Biochemist: The target is a STAS/SEC14 domain-containing protein from the Bacteroidota/Chlorobiota group.

Target sequence: MKYRINFQISGDFLKVELSGNYPLDKFKEISGDIDKVIDENGISKVLVDLRSFEGRFGVFDGITHIENFREESKLLQFAILDMPMNKEKNDFFENASFNRGYKVLFFYSEIEAKKWLGVENAGEFERVLEKEY

Starting antibody Fv, with heavy (HC) and light (LC) chains each numbered sequentially: VH: DVQLQESGPSLVKPSQTLSLTCSVTGDSITRGFWSWIRKFPGNRLEYMGYVFRDGSPVYNPSLKSRISITRDTSKNQYYLDLNSVTTEDTATYYCANNREGYWGQGTLVTVSA VL: DIVLTQSPATLSVTPGNSVSLSCRASQSVDYYLHWYQQKSHESPRLLIKAASELLSGIPSRFSGSGSGTDFTLSINSVETEDFGMYFCQQDDSLPLTFGGGTKLEIK

Structural biologist: Every structure and binding outcome here is computed rather than measured.

Biochemist: The first step is HC F52S/R99Y. In CDR-H2, F52 touches target I63, A96 and R100; in CDR-H3, R99 contacts target F60 and hydrogen-bonds to T64. Will this variant bind worse?

Structural biologist: Yes, it is predicted to, so the parent stays. The model cannot place the variant reliably, and neither mutation can be blamed individually.

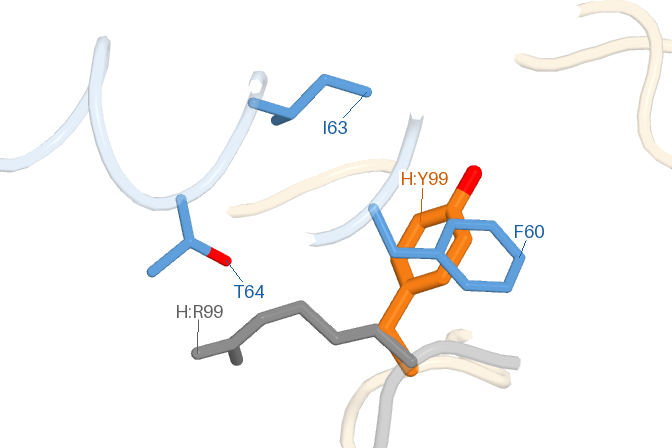
HC R99Y overlaid on the parent's pose near target F60, I63 and T64, with the old side chain gray, the new one orange and target residues blue. Only one of the repeated predictions is pictured each time, with dashes for its possible hydrogen bonds; the text counts only contacts that most of the models share.

Biochemist: Would HC R99H, changing only that arginine, leave binding unaffected?

Structural biologist: Essentially, by prediction, and it is not adopted. Histidine keeps target F60 but loses T64, suggesting that hydrogen bond is dispensable.

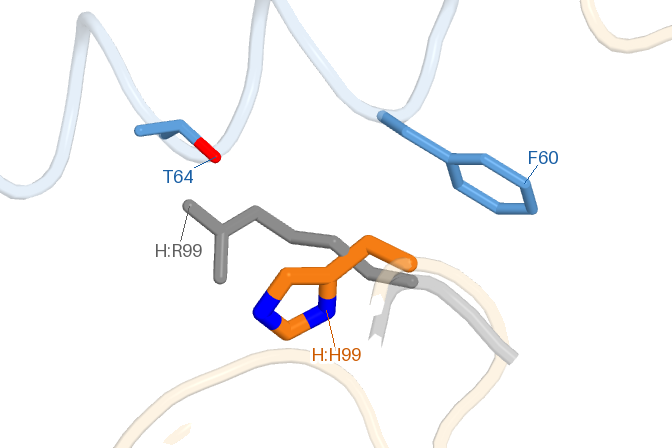
HC R99H beside target F60 and T64.

Biochemist: HC Y50, in CDR-H2, rests against target F92. Which binds more tightly, Y50F or the parent?

Structural biologist: Y50F, by a large predicted margin, and it becomes the parent. The ring now meets target V59, F60 and I63 instead. Shedding the hydroxyl probably lets it settle into this nonpolar helical patch. Target D61 also gains a salt bridge with HC R99 and a hydrogen bond with LC Y32, while HC G32 loses its backbone bond to target E67.

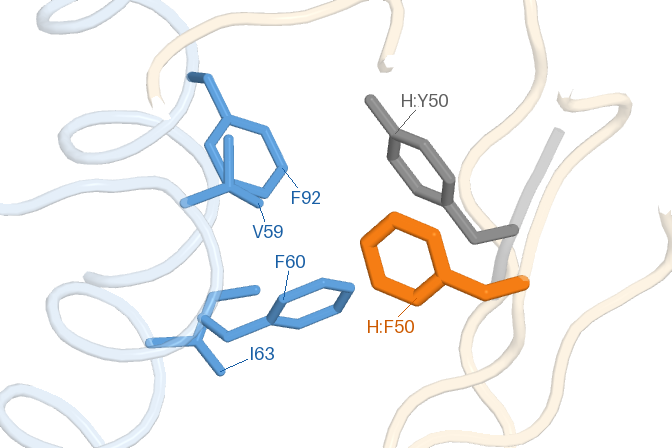
HC Y50F with target V59, F60, I63 and F92.

Biochemist: LC Y32, in CDR-L1, touches target L24, F57, G58 and D61, hydrogen-bonding to D61 and the G58 backbone. Does Y32M improve or worsen binding?

Structural biologist: It worsens predicted binding. Methionine retains only the G58 contact and neither hydrogen bond. A new bond from LC D30 to the target R56 backbone apparently cannot compensate.

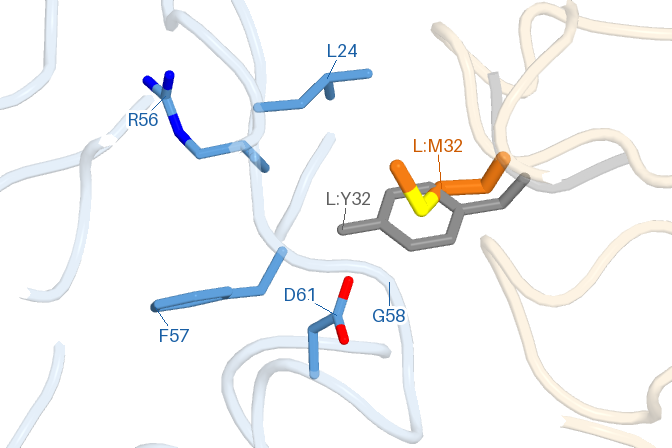
LC Y32M near target L24, R56, F57, G58 and D61.

Biochemist: Would I regret ordering LC Y32V, at the same tyrosine?

Structural biologist: Probably, as modelled binding gets worse. Valine also reaches only target G58. Both replacements suggest that hydrophobicity is insufficient here, and that tyrosine's broad ring and hydrogen bonding matter. Y32 stays.

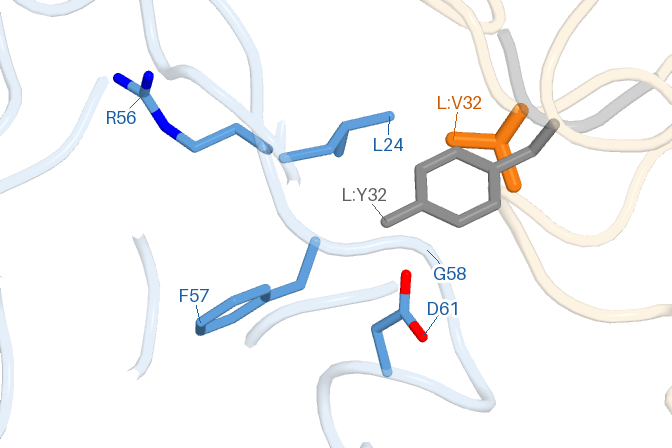
LC Y32V near target L24, R56, F57, G58 and D61.

Biochemist: LC L94, in CDR-L3, lies against target V59 and F92. Can I order L94Y without losing binding?

Structural biologist: Yes, predicted binding holds steady, though the parent is kept. Tyrosine retains F92 and gives up V59, while HC R53 gains a backbone hydrogen bond to target E67. The position seems to have room for a ring.

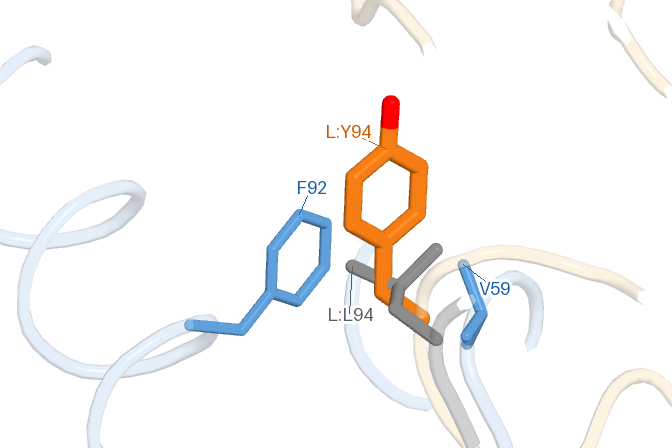
LC L94Y beside target V59 and F92.

Biochemist: Nearby, LC L96 contacts target V59 and F60. Is L96I going to bind worse?

Structural biologist: No, about equally in the prediction, so leucine stays. Isoleucine touches only F60, and HC R99 loses its links to target F60 and D61. A similarly sized nonpolar side chain appears sufficient.

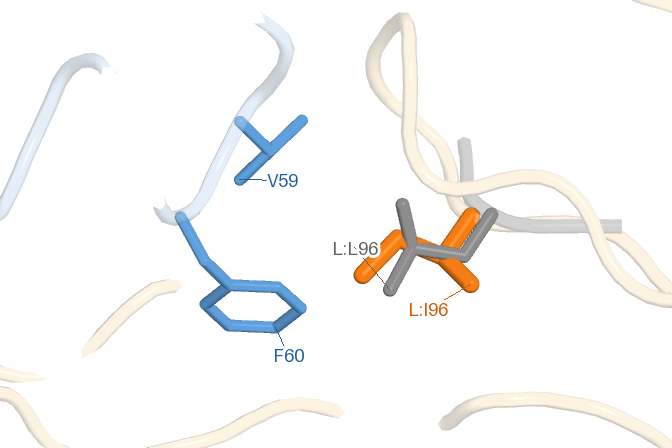
LC L96I beside target V59 and F60.

Biochemist: LC S93, in the same loop, only grazes target V59 and K89. Would S93G leave binding unaffected?

Structural biologist: No, binding is expected to drop, so serine stays. Glycine still brushes V59, and the contacts explain little. Extra flexibility might unsettle the loop, whose LC D91 and D92 bond to the target.

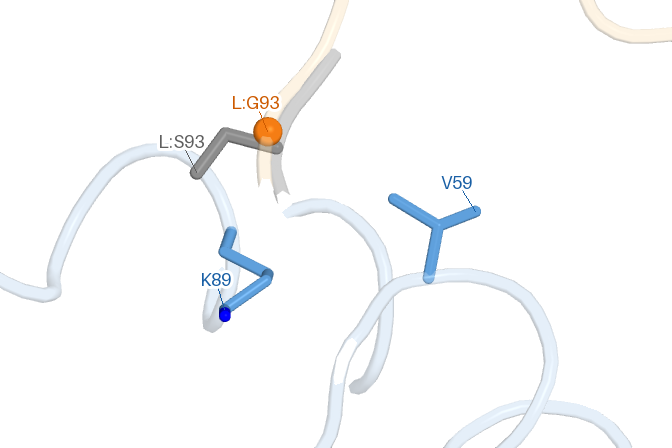
LC S93G near target V59 and K89.

Biochemist: Back to the leucine against target V59 and F60: which binds more tightly, LC L96Q or the parent?

Structural biologist: The parent, by a wide computed margin. Glutamine touches only F60, but so does the tolerated isoleucine, so losing V59 is an unlikely explanation. More plausibly, a polar amide is costly to bury against this greasy surface.

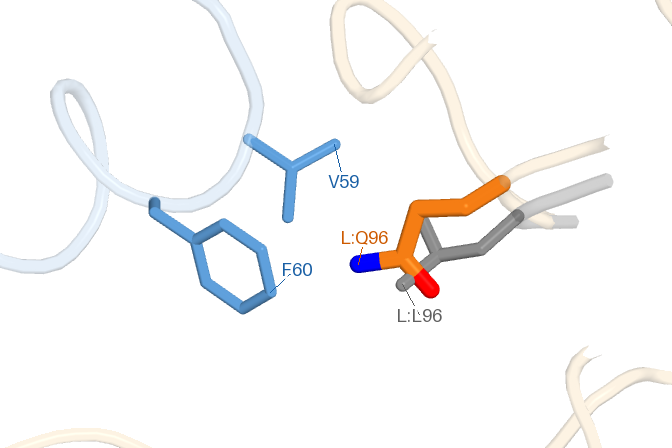
LC L96Q beside target V59 and F60.

Biochemist: HC F52 now touches target I63, F92 and R100. Does F52S alone improve or worsen binding?

Structural biologist: It improves predicted binding and is carried forward. Serine hydrogen-bonds to target E67 and R100, although HC R99 loses its F60 and D61 contacts. A small polar group probably suits this charged border of the patch. The first step differed in both R99Y and the residue at HC 50, so it did not reveal this effect.

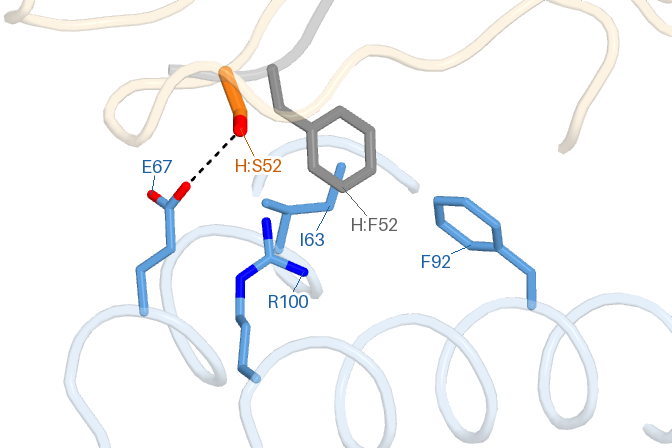
HC F52S with target I63, E67, F92 and R100.

Biochemist: Next door, HC R53 lies against target E67, forms a salt bridge with it and hydrogen-bonds to N68. Would I regret ordering R53P?

Structural biologist: No, modelled binding improves, making this the parent. Proline loses both polar bonds but still touches E67, as HC D54 now does too. The contacts hardly explain the gain; proline may help hold CDR-H2 in a suitable shape.

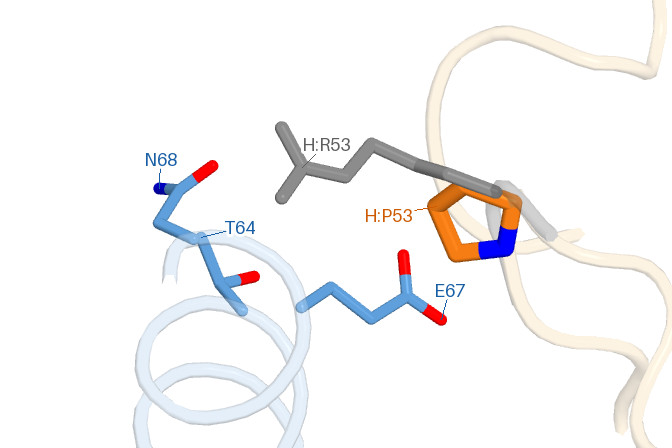
HC R53P near target T64, E67 and N68.

Biochemist: HC F50 spans target V59, F60 and I63. Can I order F50I without losing binding?

Structural biologist: No, the predicted loss is large. Isoleucine reaches only F60. It is nonpolar, but seemingly lacks the breadth to cover the patch.

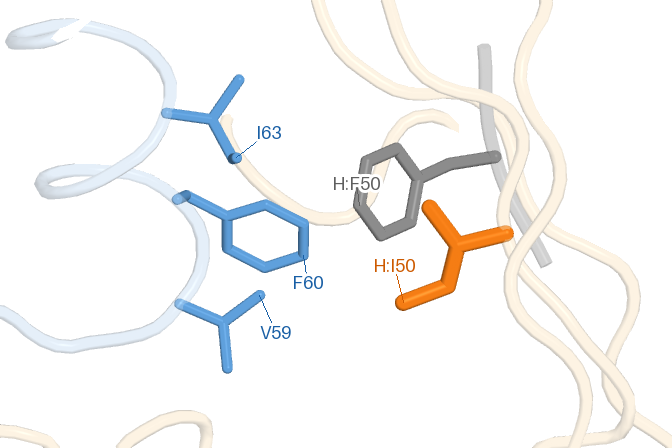
HC F50I with target V59, F60 and I63.

Biochemist: Now HC F50Y/S52L, changing that same phenylalanine and a serine that, in this parent, only skims target I63, E67 and R100. Will it bind worse?

Structural biologist: Yes, far worse by prediction, so the parent stands. Tyrosine touches only target F60, leucine meets I63, and HC P53 and D54 come away from target E67. Both mutations run against earlier gains, restoring the hydroxyl at 50 and nonpolar bulk at 52, but their shares cannot be separated.

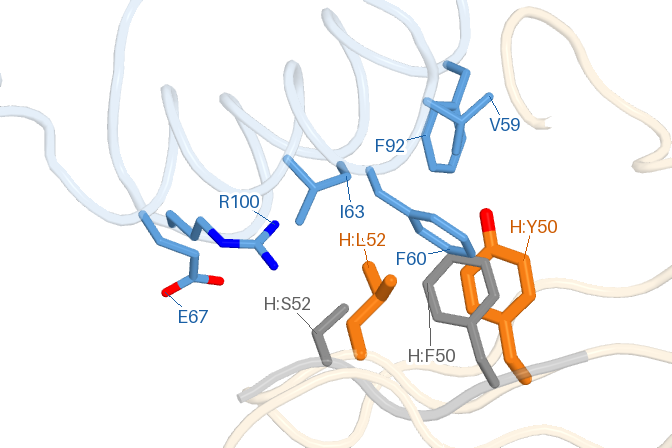
HC F50Y/S52L with target V59, F60, I63, E67, F92 and R100.

Biochemist: HC P53 touches target E67, and LC L94 touches target V59 and F92. Would HC P53S/LC L94V leave binding unaffected?

Structural biologist: Yes, essentially unaffected in the model, and neither is adopted. Serine hydrogen-bonds to E67, and valine keeps both of leucine's partners. Both positions may be tolerant, though opposing effects could cancel.

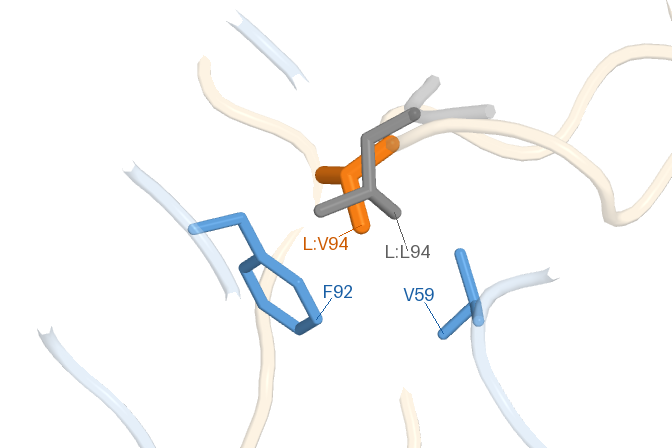
LC L94V beside target V59 and F92.

Biochemist: HC N98, in CDR-H3, contacts target F60, and LC L94 still meets target V59 and F92. Which binds more tightly, HC N98T/LC L94P or the parent?

Structural biologist: The variant is predicted to, and it becomes the parent. Threonine makes only faint contact with F60, while proline keeps V59 and F92. HC P53 loses contact with target E67, and LC Y32 lies less closely against target D61. The contacts do not account for the gain. Proline might stiffen CDR-L3, but neither mutation is tested alone.

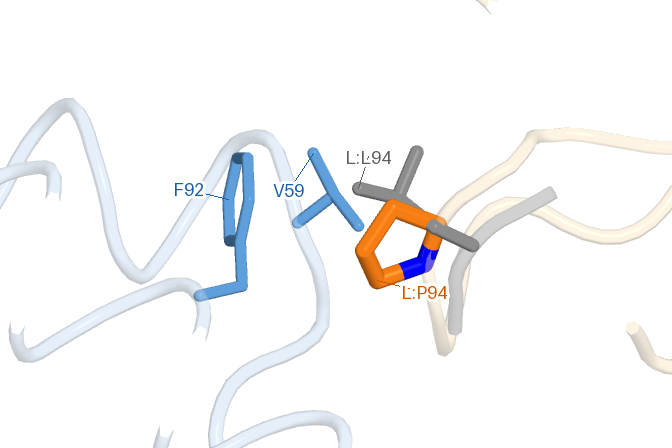
LC L94P beside target V59 and F92.

Biochemist: Does LC L96Y, again replacing the leucine against target V59 and F60, improve or worsen binding?

Structural biologist: It worsens computed binding, so leucine stays. Tyrosine touches F60 and hydrogen-bonds to its backbone, and HC D54 and R99 gain contacts. However, HC F50 loses target V59 and I63, and HC S52 loses its bond to target E67. The larger ring probably displaces a better fit.

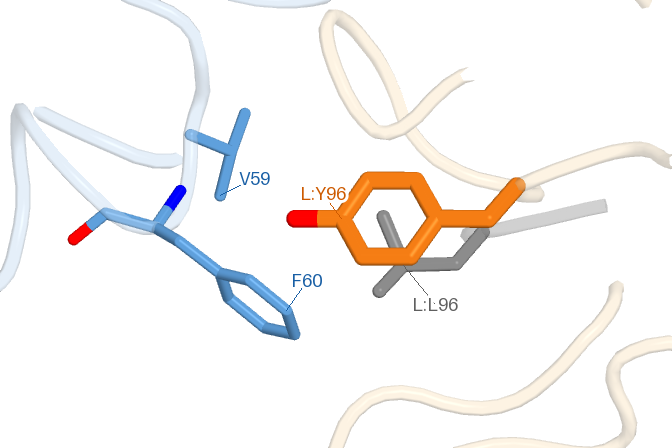
LC L96Y beside target V59 and F60.

Biochemist: Would I regret ordering HC F50G, removing the ring that covers target V59, F60 and I63?

Structural biologist: Probably, since predicted binding falls. Glycine makes no lasting target contact, presumably leaving the patch uncovered. New contacts from LC Y32 to target D61 and from LC P94 to target K89 do not make up for it.

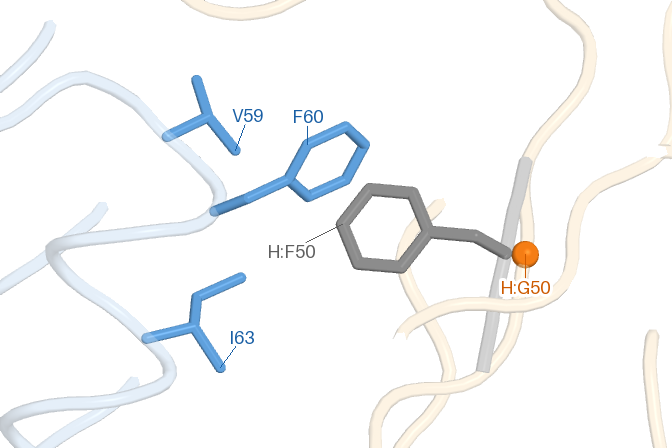
HC F50G with target V59, F60 and I63.

Biochemist: Which design comes out best overall?

Structural biologist: The one carrying HC Y50F/F52S/R53P/N98T and LC L94P. It is predicted to bind far better than the start, with a confidently modelled interface.

Final sequence: VH: DVQLQESGPSLVKPSQTLSLTCSVTGDSITRGFWSWIRKFPGNRLEYMGFVSPDGSPVYNPSLKSRISITRDTSKNQYYLDLNSVTTEDTATYYCANTREGYWGQGTLVTVSA VL: DIVLTQSPATLSVTPGNSVSLSCRASQSVDYYLHWYQQKSHESPRLLIKAASELLSGIPSRFSGSGSGTDFTLSINSVETEDFGMYFCQQDDSPPLTFGGGTKLEIK

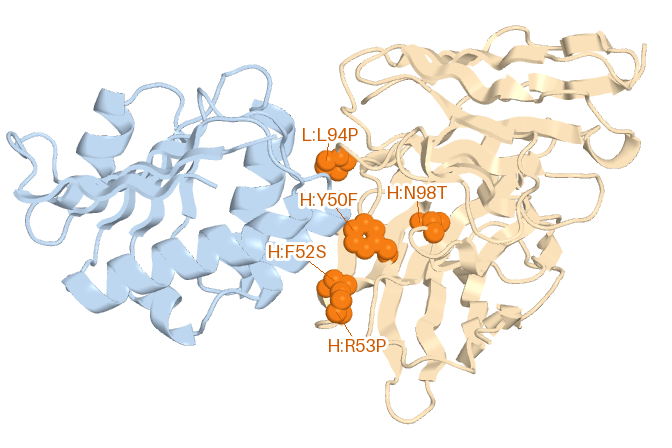
The whole final complex, with the target pale blue, the binder pale orange and side chains that differ from the start as orange spheres.

Biochemist: So what does this target want from a binder?

Structural biologist: The predictions favor nonpolar coverage of target V59, F60, I63 and F92. Phenylalanine at HC 50 is central, supported by HC F33 and V58, and LC 96 suits leucine or isoleucine. LC 94 is more permissive, with proline in the best design.

Around that patch, they favor polar partners. Tyrosine at LC 32 bonds to target D61 and the G58 backbone. A small serine at HC 52, followed by proline, faces target E67 and R100. The final model also has LC D91 and D92 bonding to the target V59 backbone, and salt bridges from LC D92 to target K89, HC D54 to target R100 and HC R99 to target D61. Those aspartates are never varied, so their importance is inferred.

The predictions argue against tyrosine, isoleucine or glycine at HC 50, polar or oversized residues at LC 96, aliphatic replacements for LC Y32, and glycine at LC 93. An added hydrogen bond seems worth little if it disturbs the fit over the nonpolar patch.